# Minibinder variants against a PemK/MazF family toxin

Target, a type II toxin-antitoxin system PemK/MazF family toxin from Streptosporangiales: MKAFIRKGGVYYVSDRSLTMPPNDQRNLHPRRPVVVLSGDAKNQQLDWDLLYVAPLSTATTLKTEYCVKLAQGTANLPSKCWVRTVCAQPFLKEELGDYLGQLPPQLVALIEDNLFAYLGLVD

Starting binder, 80 residues: EKRFSKEERLRRFEGLDGDKKRRFDEYVNKAAKNAKTVREASRIFDEIPDELDLEIRKESGLSFADLFNLFVDLWAERRQ

A model of the two together, with the target as the first chain:
Amino acid sequence: MKAFIRKGGVYYVSDRSLTMPPNDQRNLHPRRPVVVLSGDAKNQQLDWDLLYVAPLSTATTLKTEYCVKLAQGTANLPSKCWVRTVCAQPFLKEELGDYLGQLPPQLVALIEDNLFAYLGLVD
Amino acid sequence: EKRFSKEERLRRFEGLDGDKKRRFDEYVNKAAKNAKTVREASRIFDEIPDELDLEIRKESGLSFADLFNLFVDLWAERRQ
């Protein structure tokens, strides 16, 4: 049984299910953590099949000004990594893998603030 | 991870070794001078060396998120 899907929850997914630039040059991993950014009203609606997620990456050479740093151990992450905020994307609930842990609300808020800045909604 | 109140985060920070406090404060002051938004402050928070971050968290018991909140609170106070 899959864990309860929550905003800020970190889950493993199949890396091949993600669009993550540079798509034609990145090494695929067997699995990659993502953080759920969509709201819980839809995350937990039985007949709604989409989430919005952002992938996490350990690679520092792909970092942008919009990425959010997560220290090792945050949400039970095994390594320091970066939320690839600009790669936020729709994702099927059925493809969400094992639950890893939960980002605290202040880090989720930072991801959202960076996403809003990327979208041109704030400076 | 443990969540601490603003007052508890500050108390734990104030109990740190003076060198660690001073080094962390240098980044807060840099942010106070140069950052106008939380996003800009967070980029300066990210400049804190990983070893300093780890040592502060080990000594204080603060989580990474607690340390980020502490940084933002101090930045907001000093930027005025």

## The site

The site combined a helical stretch of the target, from Q106 to A117, with strand residues K69 and L70 and nearby loops. The binder met it mainly through helices 3 and 5, while D50 on its helix 4 formed salt bridges with target K69 and K80. All structures and outcomes here were computed, and none was measured experimentally.

Each trial made one swap in the template, meaning the best binder up to that point. Swaps always name binder residues.

## The aromatic residues of helix 5

The first trial, F64Y, changed a ring that lay against target K69, L70, A71 and L107. The swap was predicted to strengthen binding, and the variant became the template. Y64 kept those contacts and added a hydrogen bond to the backbone of target K69, while binder R3 picked up a contact with target P105. Either addition may have helped in this background.

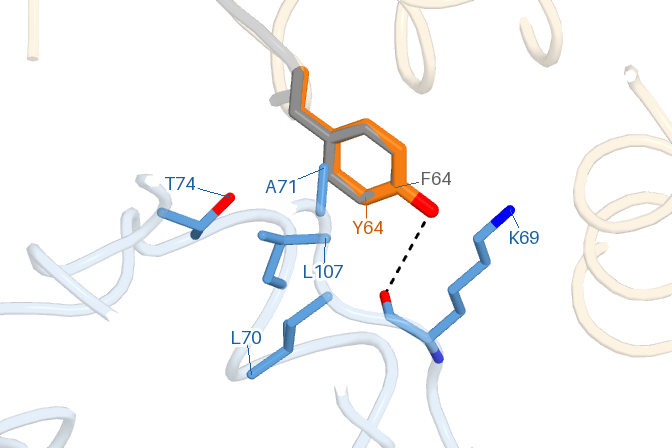
F64Y among target K69, L70, A71 and L107, with the old side chain gray, the new one orange and target residues blue. Dashes in these pictures mark polar contacts in a single prediction; the text follows the consensus of the predictions, so the two can differ.

F68L replaced the ring resting on target L110. In the prediction, it made a looser binder than the template. L68 only grazed target L107 and L110, and binder R39 lost its salt bridge to target D113. Leucine is still hydrophobic, but it probably lacked the reach to cover L110.

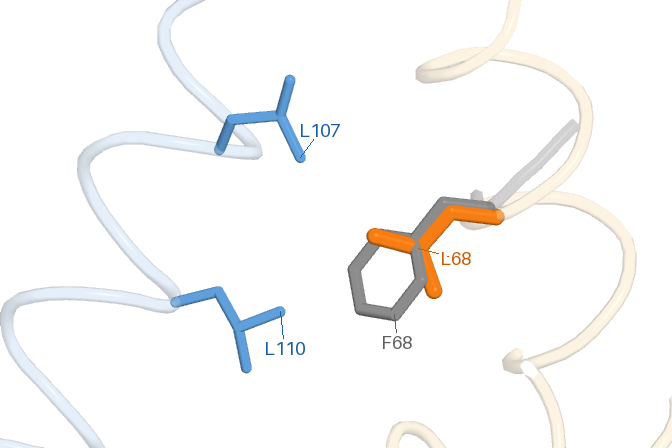
F68L beside target L107 and L110.

## Helix 3 and the surface around target D113

R39N changed an arginine that lay along target D113, N114 and A117, formed a salt bridge with D113 and hydrogen-bonded to the backbone of D123. The variant was expected to be far less able to bind. It could not be placed reliably on the target, plausibly because a short, neutral amide supplied neither the charge nor the span of arginine.

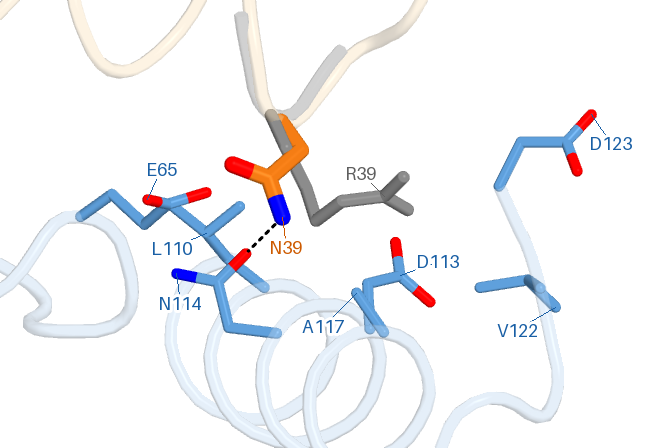
R39N with target D113, N114, A117 and D123.

V38N altered the neighbouring valine, which brushed target L110 and D113. It was modelled as strongly affinity-lowering, and no dependable binding arrangement emerged. Such light contacts hardly explained so large a loss, though a polar amide may have been unwelcome beside L110 or may have unsettled helix 3.

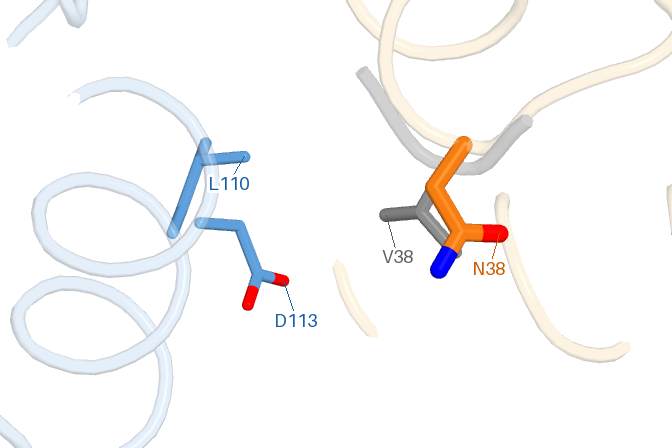
V38N next to target L110 and D113.

## The rim at target Q106 and beyond

N69Q lengthened a helix 5 amide that sat against target Q106. The computed verdict was a probable improvement, and the swap joined F64Y in the template. Q69 made only faint contact with Q106, and binder R3 lost its contact with target P105, so the contacts did not explain the gain. Glutamine suits helices better than asparagine does, which may have counted.

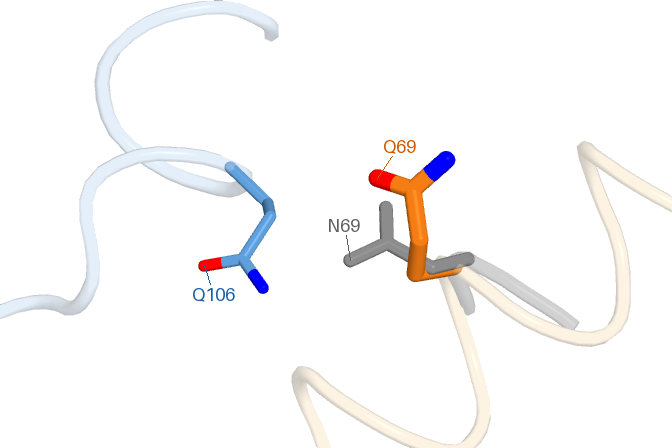
N69Q beside target Q106.

R3S shortened a loop residue that skimmed target Q106. Binding was predicted to strengthen, and the template now carried R3S+F64Y+N69Q. S3 had no persistent contact with the target. Removing a flexible, charged side chain with no firm partner may have helped, but the cause was unclear.

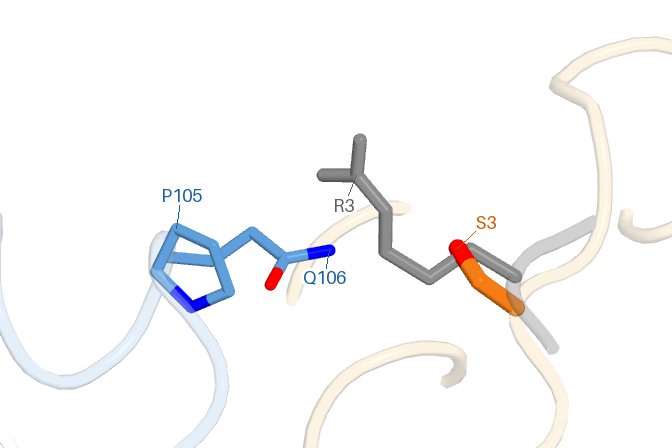
R3S near target P105 and Q106.

R22K exchanged one basic residue for another on helix 2, at a position with no lasting target contact. The modelled binder was neither appreciably tighter nor looser, and the template kept R22. K22 also stayed clear of the target, so keeping the charge probably left little changed.

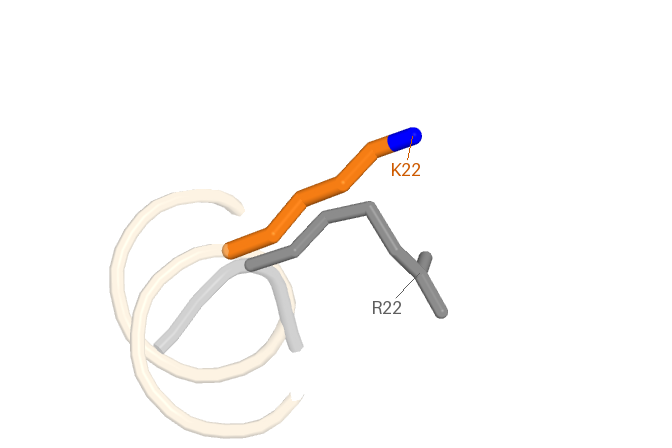
R22K, with no target residue close enough to be drawn.

## The main face of helices 3 and 5

Y64A removed the ring that contacted target K69, L70, A71 and L107, along with the hydroxyl bonded to the K69 backbone. The variant was expected to be much less able to bind, and it had no trustworthy placement. A methyl group presumably left most of this packing surface uncovered.

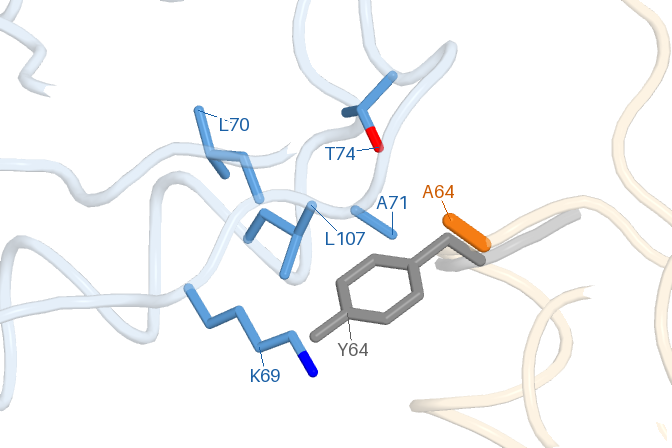
Y64A among target K69, L70, A71 and L107.

R39Y put an aromatic ring in place of the arginine that engaged target D113, N114, A117 and D123. The prediction classed it as sharply affinity-lowering and gave no reliable complex. Tyrosine offers bulk and a hydrogen bond donor, but its rigid, uncharged ring was probably a poor match for this acidic patch.

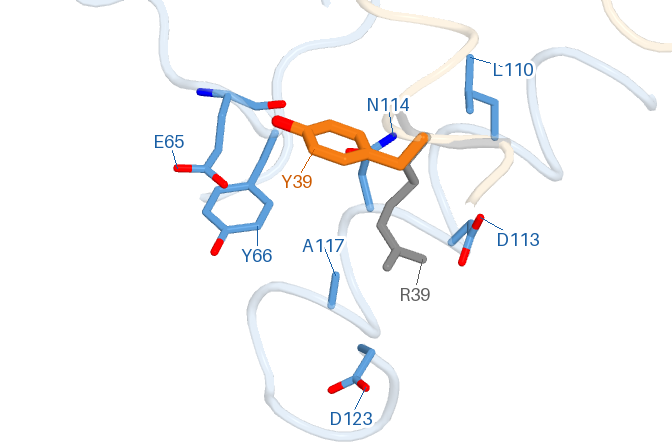
R39Y laid onto the earlier design's pose, with target E65, D113, N114, A117 and D123.

A65F enlarged a helix 5 alanine tucked against target P104 and L107. The computed result was a large impairment, with no well-defined position for the binder. The helix likely sat too close to the target here to admit a phenyl ring.

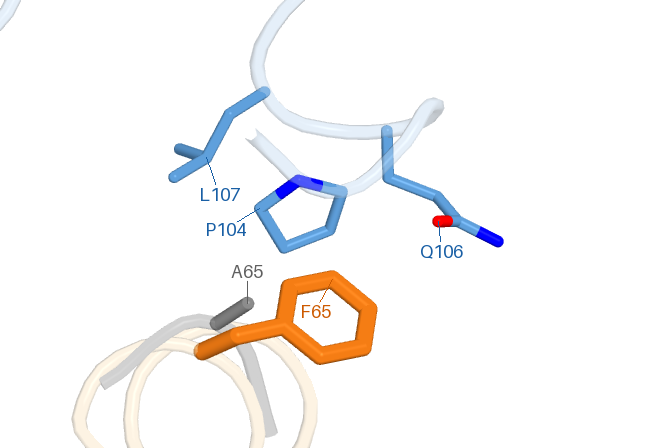
A65F facing target P104, Q106 and L107.

R39K put lysine at the position that linked target D113 and the D123 backbone. Binding was predicted to weaken greatly, and the placement was again uncertain. Positive charge alone was apparently insufficient. Arginine's flat guanidinium group can donate hydrogen bonds to well-separated partners, which lysine's single amine does less readily.

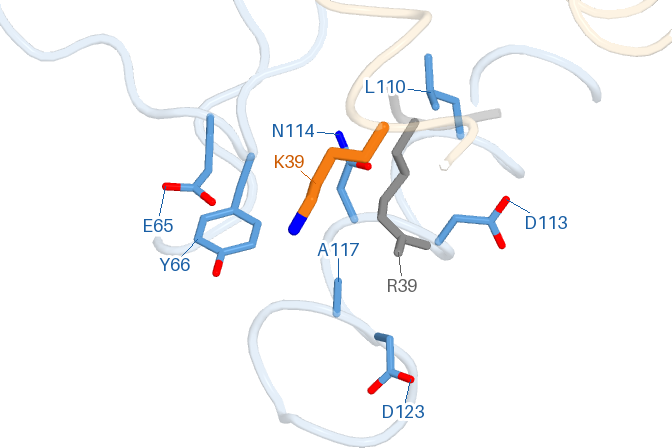
R39K with target E65, D113, N114 and D123.

R43M changed a helix 3 arginine that, in this template, lay against target E65, paired with its charge and hydrogen-bonded to its backbone. The swap was expected to make a far looser binder. M43 scarcely reached E65. Binder R39 formed a salt bridge with E65 instead, giving up its packing and salt bridge with target D113 and its bond to target D123. This suggested that R43 mattered partly by satisfying E65 and leaving R39 to its own partners.

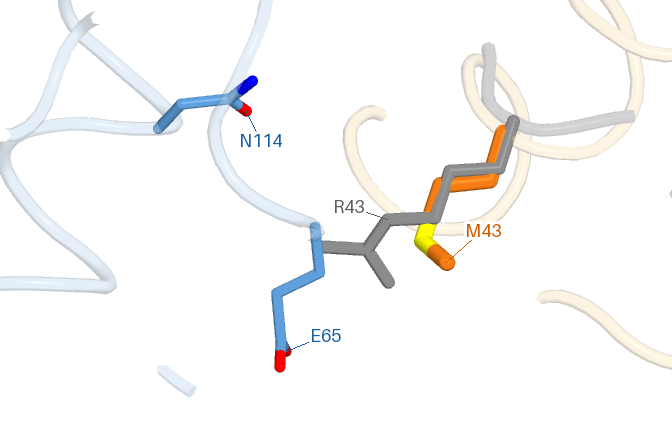
R43M beside target E65 and N114.

R43L replaced the same partner of target E65 with a branched hydrophobic residue. The variant was modelled as less able to bind than the template, though the loss was smaller than with methionine. L43 did rest against E65, which may have softened the effect. It could not pair with the charge, however, and binder R39 again left target D113 and D123 for E65.

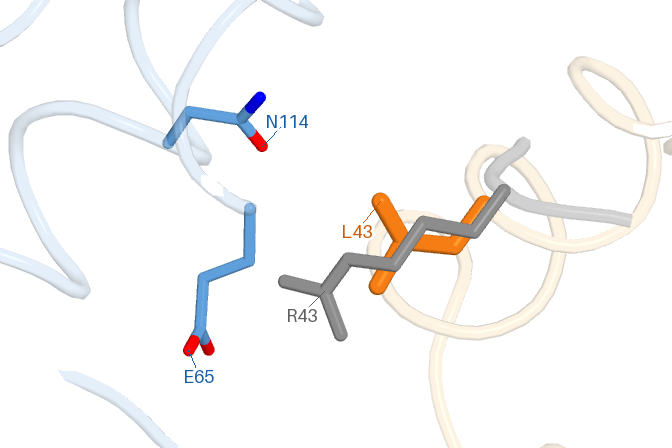
R43L beside target E65 and N114.

F68V put a small branched residue where the helix 5 ring covered target L110. It was computed to be affinity-lowering. V68 held no consistent target contact, which, together with F68L, suggested that this position needed a large side chain to reach L110.

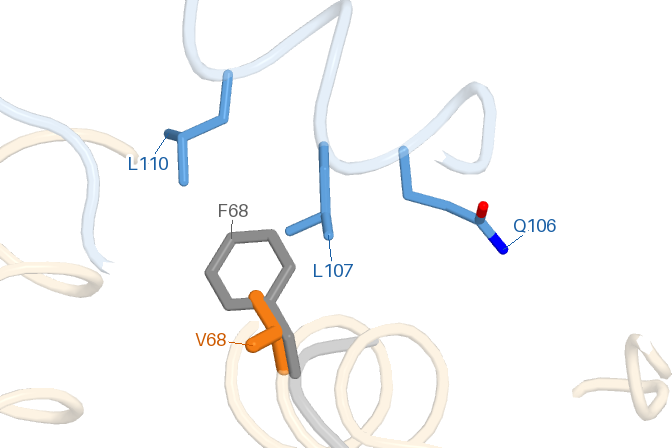
F68V with target Q106, L107 and L110.

A65M placed a long, flexible side chain where alanine met target P104 and L107. The predicted effect was a severe impairment, and no convincing complex formed. Since both methionine and phenylalanine fared badly, size was the likelier problem than ring rigidity.

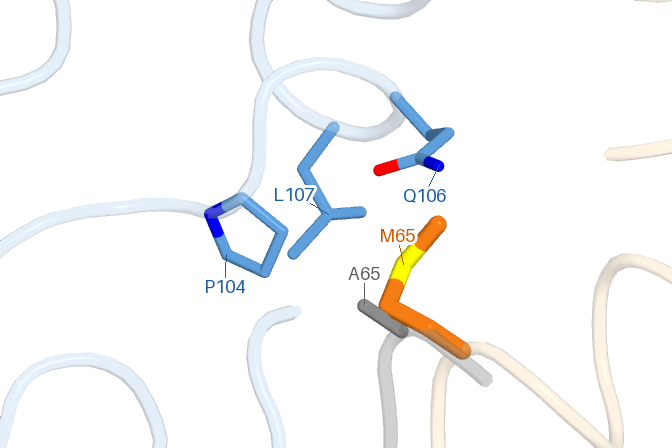
A65M facing target P104, Q106 and L107.

Y64F took away the hydroxyl bonded to the backbone of target K69, restoring the starting residue. Predicted binding was about unchanged, and the template kept Y64. F64 still contacted target K69, L70, A71 and L107. The ring therefore seemed to do most of the work, since the advantage of tyrosine in the first trial was not evident once R3S+N69Q were present.

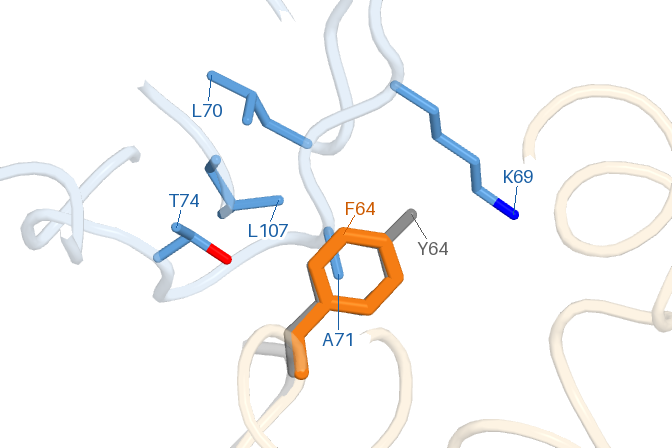
Y64F among target K69, L70, A71 and L107.

## The edge near target K69 and A71

R57W changed a helix 4 arginine in glancing contact with target A71. It was expected to make a much looser binder, and its position on the target could not be settled. The old contact did not account for this. The bulky indole may have crowded the edge of the site, or the arginine may have supported the binder's own fold.

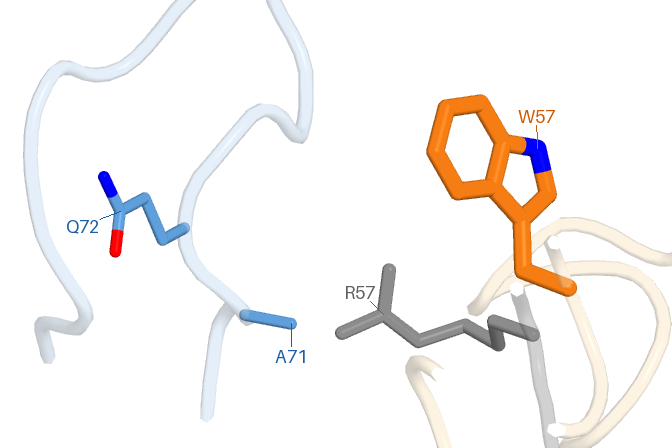
R57W near target A71 and Q72.

I48V trimmed a loop residue that lightly touched target K69. The variant was predicted to be about as able to bind as the template, which kept I48. V48 made the same marginal contact, so the missing carbon probably contributed little.

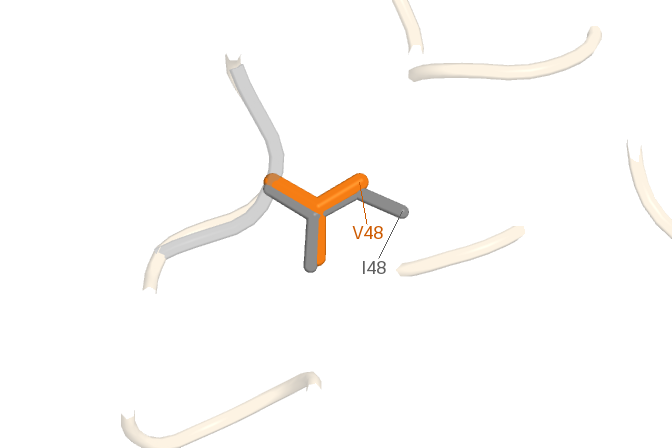
I48V, with no target residue near enough to be drawn.

## The interface as a whole

The best design was R3S+F64Y+N69Q. It was predicted to bind far better than the start, with a confidently modelled interface in which binder Q69 rested against target Q106.

Its sequence: EKSFSKEERLRRFEGLDGDKKRRFDEYVNKAAKNAKTVREASRIFDEIPDELDLEIRKESGLSYADLFQLFVDLWAERRQ

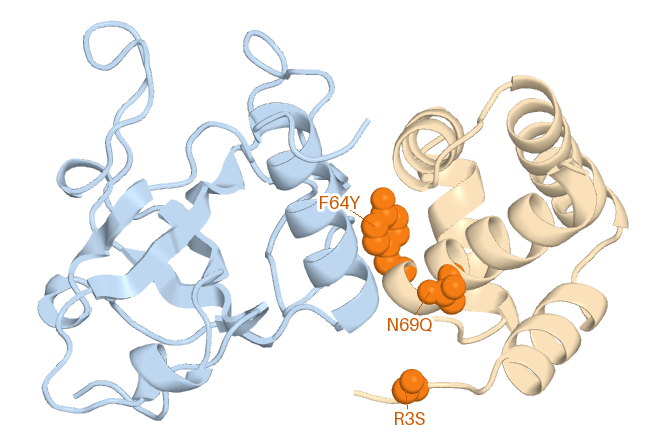
The final complex, with the target pale blue, the binder pale orange and the side chains that differ from the start as orange spheres.

On binder helix 3, the predictions favored two arginines: R39 for target D113 and the D123 backbone, and R43 for target E65. On helix 5, they favored tyrosine or phenylalanine at 64 against target K69, L70, A71 and L107, a small residue at 65 against target P104 and L107, and phenylalanine at 68 over target L110. At the rim, they preferred binder Q69 and S3 to the starting residues. Binder S42 met target L110, D46 met target K69, and D50 paired with target K69 and K80, but these three positions were never varied.

The predictions argued against replacing either helix 3 arginine (even lysine did not serve at 39), exchanging the rings at 64 and 68 for smaller aliphatic residues, or adding bulk at 65. They also disfavored asparagine at 38 and tryptophan at 57, so light contact with the target did not mean that a binder position was free to change.